The target is a RidA family protein from Pseudomonadota. Its sequence is: MTLQKKLHRSGPYADLFSQGVQVDNTLYLAGQVGMDDSGSIPDDLLSQMTLAYQNVASVLAEFGAGMDNIVDETWFVTDVNDCMAQVEALFTQRHMIYGKAPEVSQTLVQIGALVDPALKIEIKCIAVLG

The starting binder is an antibody Fv: VH: EVKLHQSGAELVNPGASVKISCKAPGYKSTRIRLEWVKQRPGHGLEWIGEIRLKDGKANYNEKFKDKATFTADTSSNTAYMQLSSLTSDDSAVYYCAKDDFEYWGQGTTVTVSS VL: DIELTQSPSSMYASLGERVTITCKASQDILVLLNWFQQKPGKSPKTLIYHVIQLKDGVPSRFSGSGSGQDYSLIISSLEFEDMGIYYCLQTRKKPLTFGGGTKLELK

The site combines an aspartate-rich loop (Met35 to Asp44), nearby Asp116 and Ala118, and two helical stretches (Leu46 to Gln54, Ala89 to Ile97). H: and L: mark the binder's heavy and light chains, each numbered sequentially; unprefixed residues belong to the target. Every structure here is modeled, and every binding verdict is a prediction, not a measurement.

## Design 1

Problem: Would you expect H:Arg31Asn/L:Leu32Trp to help the starting binder engage the target?

Solution: No, it should hinder engagement greatly. Originally, H:Arg31 pairs with Asp116 and rests on Ile41, while L:Leu32 touches Thr50 and Gln54. The variant cannot be placed reliably, so the cause is unclear. The start remains the working design.

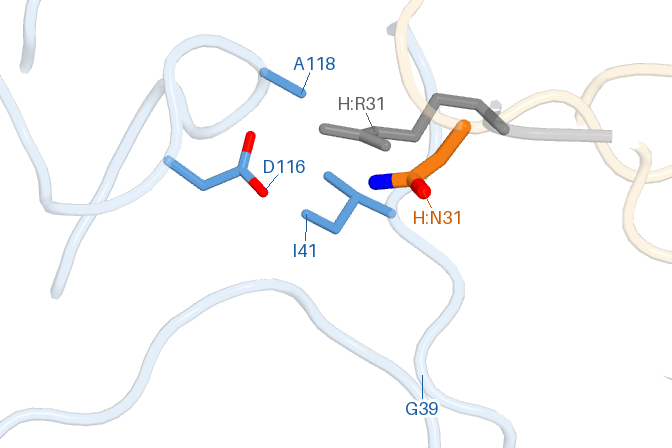
H:Arg31Asn near Gly39, Ile41 and Asp116, with the old side chain gray, the new orange and target residues blue. Throughout, dashed lines are the polar contacts of just the one model drawn; the text counts only contacts that most of the models share.

## Design 2

Problem: Is H:Ser29Asn/H:Arg52Val/H:Glu102Arg/L:Leu32Trp favorable for binding?

Solution: Yes, it is predicted to be favorable. Previously idle positions join in: H:Asn29 hydrogen-bonds to Asp43 and the Ile41 backbone, and H:Arg102 pairs with Asp44. H:Val52 trades a hydrogen bond for packing on Ser38 and Ser40. The larger L:Trp32 adds Leu51 packing and a hydrogen bond to Gln54. Credit cannot be divided, and all four enter the working design.

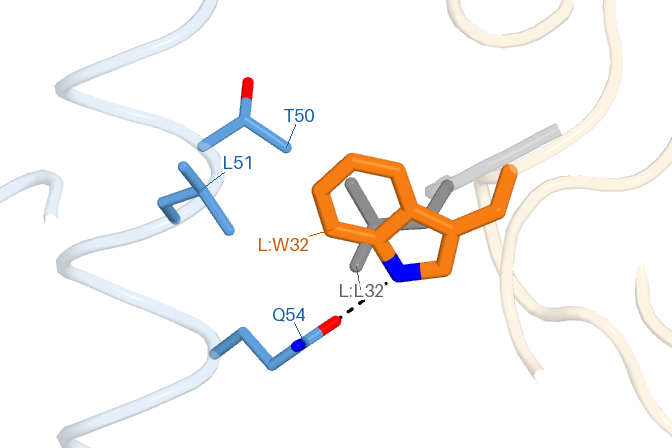
L:Leu32Trp beside Thr50, Leu51 and Gln54.

## Design 3

Problem: Does binding get worse or better with H:Arg31Val/L:Gln53Lys?

Solution: Far worse, by prediction, with no trustworthy pose. H:Arg31 normally bonds to Gly39, Ile41 and Asp116, and L:Gln53 to Ala89 and Gln93. Valine lacks a polar side chain and lysine's cannot accept hydrogen bonds, so either may contribute. Both are dropped.

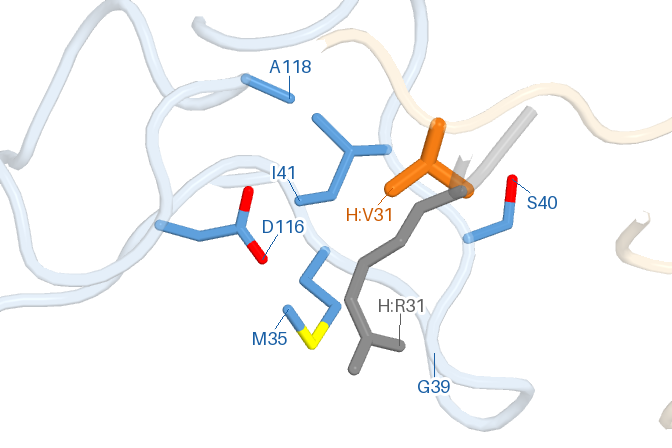
H:Arg31Val, laid onto the earlier pose, near Gly39, Ile41 and Asp116.

## Design 4

Problem: Would you expect H:Ile32Asn/H:Arg33Val to help engagement?

Solution: No, it should hinder it. H:Asn32 gains a hydrogen bond to Asp43, but H:Val33 gives up arginine's salt bridge with Asp36 and only grazes Ser40. Losing positive charge beside this acidic loop probably outweighs the gain. The working design stands.

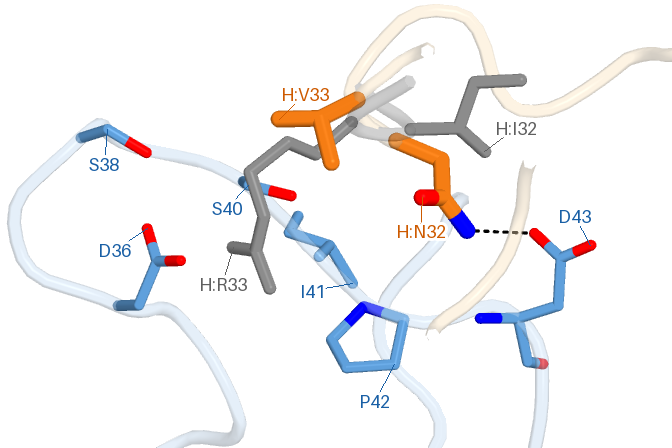
H:Ile32Asn/H:Arg33Val near Asp36, Ser40 and Asp43.

## Design 5

Problem: Could you say whether H:Val52Leu/H:Lys98Gly/L:His50Thr/L:Ile52Leu is favorable?

Solution: It is predicted to be unfavorable. H:Gly98 removes a salt bridge with Asp43. L:Thr50 exchanges Leu46 and Ser47 for a hydrogen bond to Gln93, L:Leu52 loses Thr92, and H:Leu52 shifts from Ser38 toward Gly39. The losses plausibly add up, and nothing is kept.

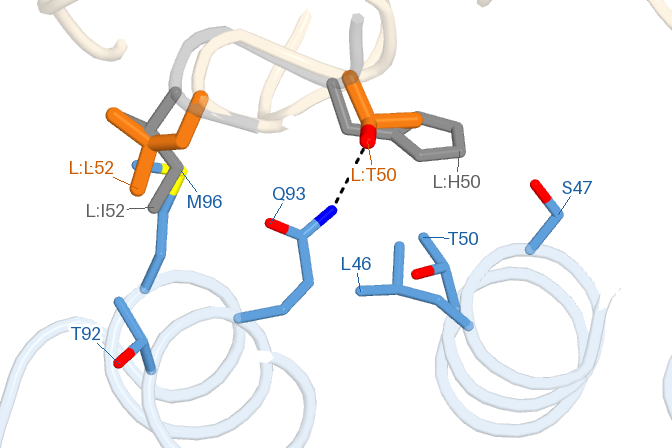
L:His50Thr/L:Ile52Leu near Leu46, Ser47, Gln93 and Met96.

## Design 6

Problem: Is binding worse or better with H:Arg33Lys/L:Lys94Arg?

Solution: Better, the model suggests. H:Lys33 keeps the Asp36 salt bridge, though it loses a hydrogen bond to Ser40. L:Arg94 pairs with Asp37, which lysine was not steadily reaching. That added charge pair may explain the gain. Both mutations carry forward.

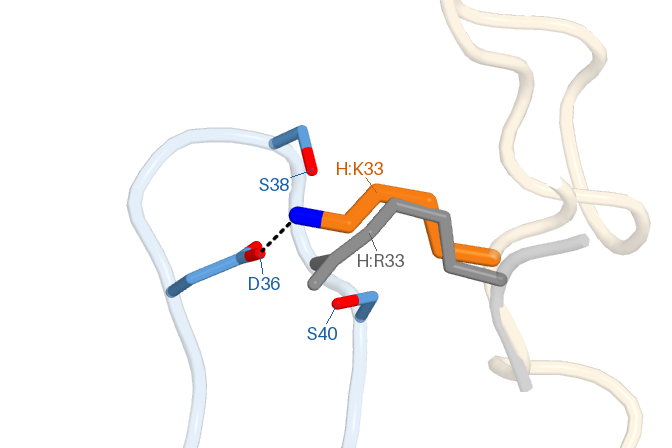
H:Arg33Lys beside Asp36, Ser38 and Ser40.

## Design 7

Problem: Should H:Arg31Asn/H:Asp100Tyr/H:Phe101Ala/L:Arg94Lys help engagement?

Solution: No, predicted engagement seems unaffected. H:Asn31 loses Asp116 but keeps Gly39 and Ile41, while H:Tyr100 newly bonds to Asp36. L:Lys94 does reach Asp37 here, and position H:101 stays out of contact. Gains and losses may cancel. The working design is unchanged.

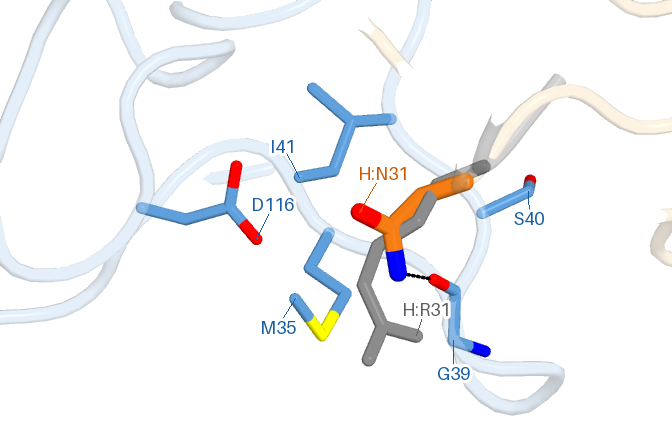
H:Arg31Asn near Gly39, Ser40, Ile41 and Asp116.

## Design 8

Problem: Is H:Arg31Asn/H:Asp55Asn a favorable change?

Solution: It is predicted to be neutral. H:Asn31 preserves the backbone bond with Ile41, and H:Asn55 gains one to the Ser38 backbone. H:Lys54 takes over the Asp116 salt bridge, perhaps compensating for the missing arginine. Neither mutation is adopted.

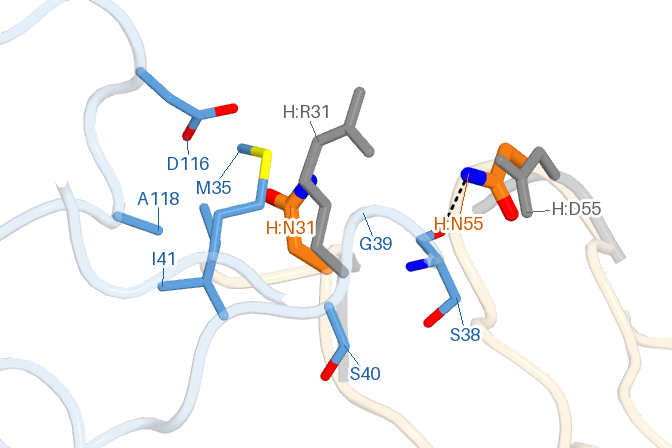
H:Arg31Asn/H:Asp55Asn near Ser38, Ile41 and Asp116.

## Design 9

Problem: Does binding get worse or better with H:Phe101Thr/L:Leu96Tyr?

Solution: Better, according to the prediction. Neither CDR3 position steadily touches the target, before or after. Nearby, H:Asp99 settles against Pro42 and H:Arg102 bonds to Ser47, although H:Arg31 loses Asp116. The benefit may come indirectly, through loop positioning. Both join the working design.

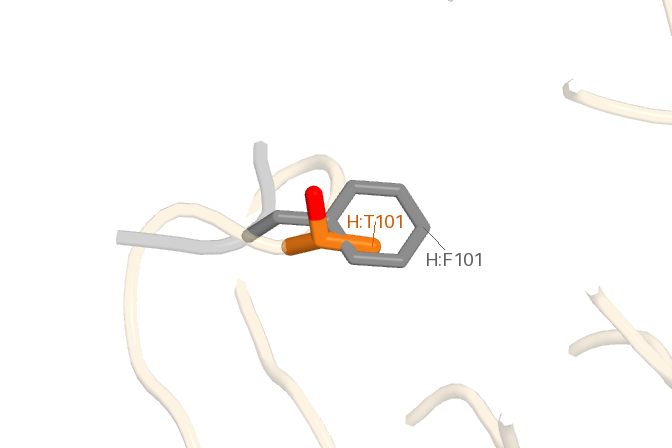
H:Phe101Thr, with no target residue close enough to draw.

## Design 10

Problem: Would you expect L:Val31Leu/L:Val51Asp/L:Gln53Leu/L:Arg94Met to help?

Solution: No, it should hinder engagement severely. L:Leu31 and L:Asp51 leave the Met96 patch, a greasy surface ill suited to aspartate. L:Leu53 still packs on Leu46 but forfeits glutamine's hydrogen bonds. Uncharged L:Met94 loses the salt bridges with Asp36 and Asp37. All are discarded.

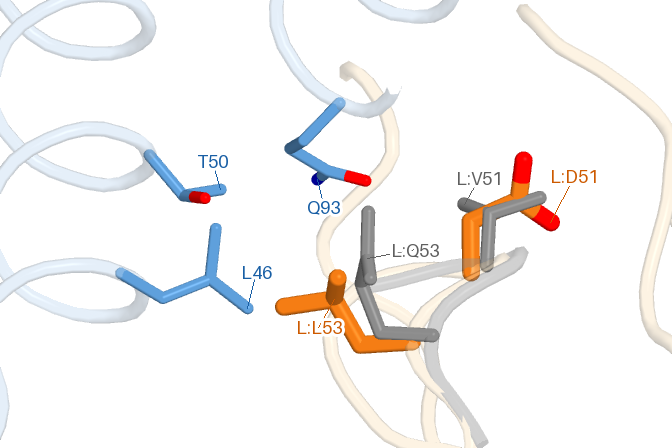
L:Gln53Leu/L:Val51Asp near Leu46, Thr50 and Gln93, with the old binder laid onto the new pose.

## Design 11

Problem: Could you say whether H:Thr30Ile/L:Val31Ile is favorable?

Solution: It is computed to be unfavorable. Position H:30 remains out of contact. L:Ile31 keeps Met96 but swaps Ile97 for Thr50, while L:His50 loses Leu46 and its hydrogen bond to Ser47. The extra methylene may disturb a snug fit. The working design stays.

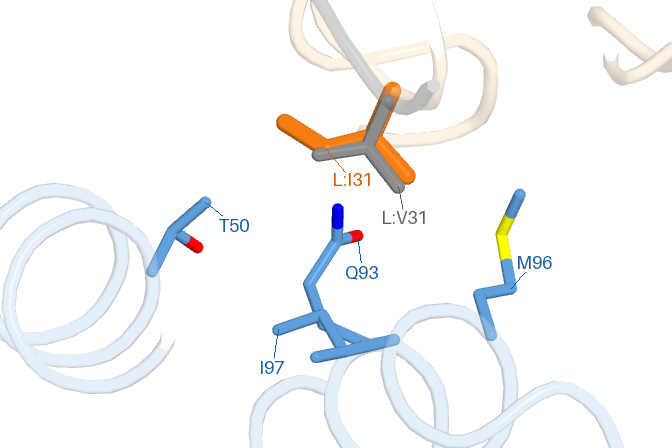
L:Val31Ile among Thr50, Met96 and Ile97.

## Design 12

Problem: Is binding worse or better with H:Lys33Ser/H:Asp99Asn/H:Arg102Gly/L:Ile52His?

Solution: Far worse, the model predicts. Salt bridges vanish from H:33 to Asp36 and from H:102 to Asp44, and L:His52 loses Thr92. H:Asn99 removes a negative charge near Asp43 and Asp44 but also loses Pro42. The missing positive charges are likely suspects. Nothing carries forward.

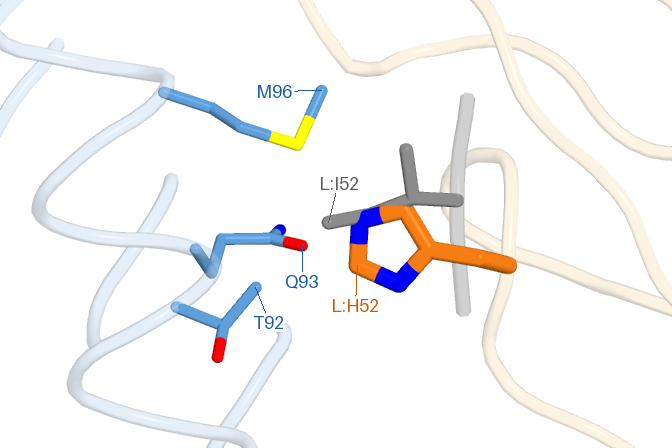
L:Ile52His beside Thr92, Gln93 and Met96.

## Design 13

Problem: Should H:Arg31Asn/H:Asp55Asn/H:Ala58Thr/L:Leu30Gly help engagement?

Solution: No, modeled engagement is about the same. H:Asn31 loses Gly39 but holds Ile41. Again H:Asn55 bonds to Ser38 and H:Lys54 pairs with Asp116, perhaps balancing that loss. The other two positions have no steady contact either way. The working design remains.

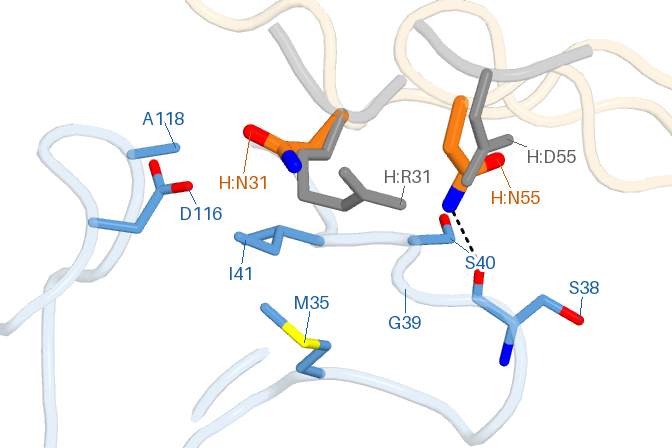
H:Arg31Asn/H:Asp55Asn near Ser38, Gly39, Ile41 and Asp116.

## Design 14

Problem: Is H:Arg31Ser/L:Arg94Gly favorable for binding?

Solution: No, it is expected to be unfavorable. H:Ser31 retains Ile41 and trades Gly39 for a backbone bond to Ser40. L:Gly94 has no side chain to offer Asp36 and Asp37, probably the costlier change. Both are set aside.

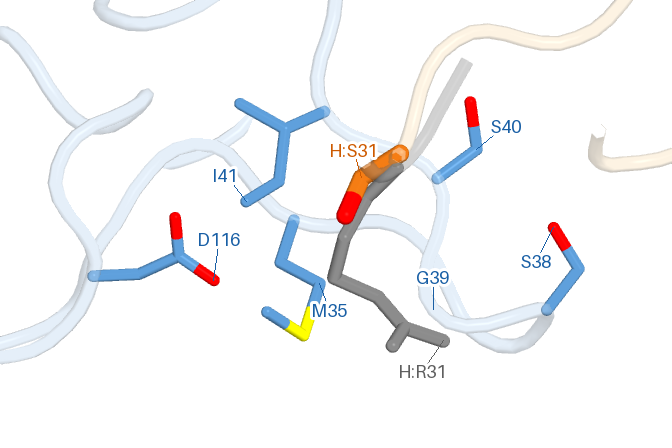
H:Arg31Ser near Gly39, Ser40 and Ile41.

## Design 15

Problem: Does binding get worse or better with L:Trp32Met/L:His50Thr?

Solution: Much worse, in the prediction. L:Met32 merely packs on Gln54, losing tryptophan's hydrogen bond and its cover of Thr50 and Leu51. L:Thr50 again abandons Leu46 and Ser47 for Gln93. Ring-shaped side chains seem to fit this helix better, so both rings stay.

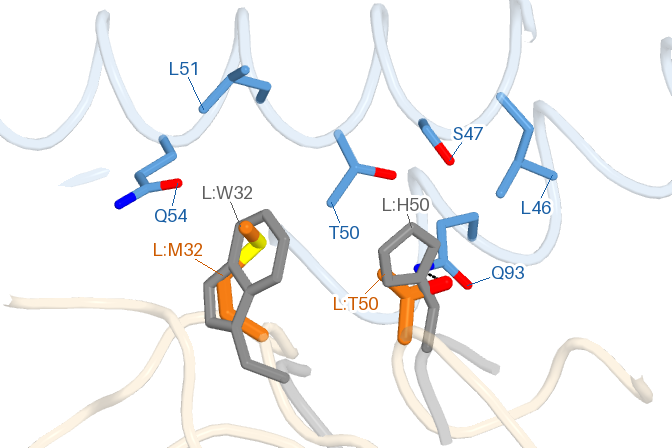
L:His50Thr/L:Trp32Met near Leu46, Ser47, Thr50, Gln54 and Gln93.

## Design 16

Problem: Would you expect H:Arg31Asn/L:Arg92Lys to help engagement?

Solution: No, it should hinder it. H:Asn31 keeps Ile41 and trades Gly39 for Ser40, and H:Asp99 loses Pro42. Position L:92 makes no steady contact with either side chain. Since H:Asn31 appears in neutral designs too, the contacts do not settle the cause. Neither mutation is kept.

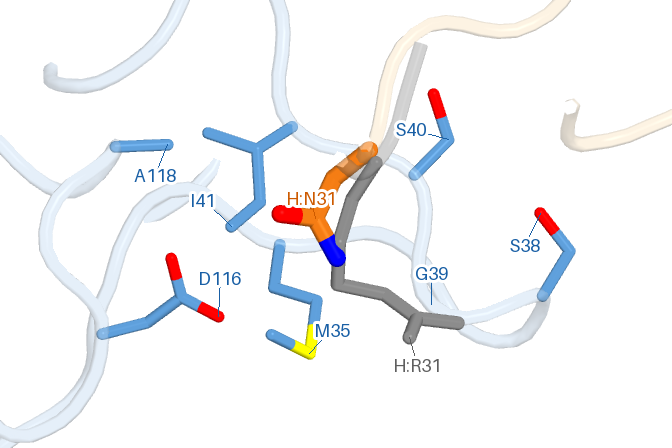
H:Arg31Asn near Gly39, Ser40 and Ile41.

## What the target wants

The best is design 9, which combines the mutations of designs 2, 6 and 9. It has a confidently modeled interface and is predicted to bind far better than the start: VH: EVKLHQSGAELVNPGASVKISCKAPGYKNTRIKLEWVKQRPGHGLEWIGEIVLKDGKANYNEKFKDKATFTADTSSNTAYMQLSSLTSDDSAVYYCAKDDTRYWGQGTTVTVSS VL: DIELTQSPSSMYASLGERVTITCKASQDILVWLNWFQQKPGKSPKTLIYHVIQLKDGVPSRFSGSGSGQDYSLIISSLEFEDMGIYYCLQTRKRPYTFGGGTKLELK

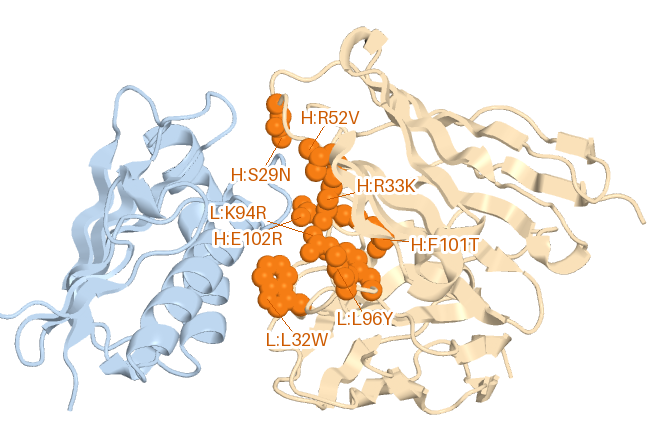
The final complex, with the target pale blue, the binder pale orange and side chains that differ from the start as orange spheres.

Along the acidic loop, the predictions favor long, positive side chains: H:Lys33 at Asp36, L:Arg94 at Asp36 and Asp37, H:Lys98 at Asp43 and H:Arg102 at Asp44. Polar H:Asn29 and H:Arg31 hold the loop's backbone, while compact H:Val52 covers its serines. At H:31, asparagine is sometimes tolerated, but no design carrying it comes out ahead.

On the helices, they favor aromatic L:Trp32 and L:His50, hydrogen-bonding L:Gln53, and hydrophobic L:Val31, L:Val51 and L:Ile52 around Met96. Behind the interface, the H:Thr101/L:Tyr96 pair appears helpful.

The predictions argue against removing the positive charges that meet the aspartates, replacing the rings at L:32 and L:50, enlarging L:Val31, or putting charge against Met96. Because mutations always come in groups, each single-position preference remains an inference.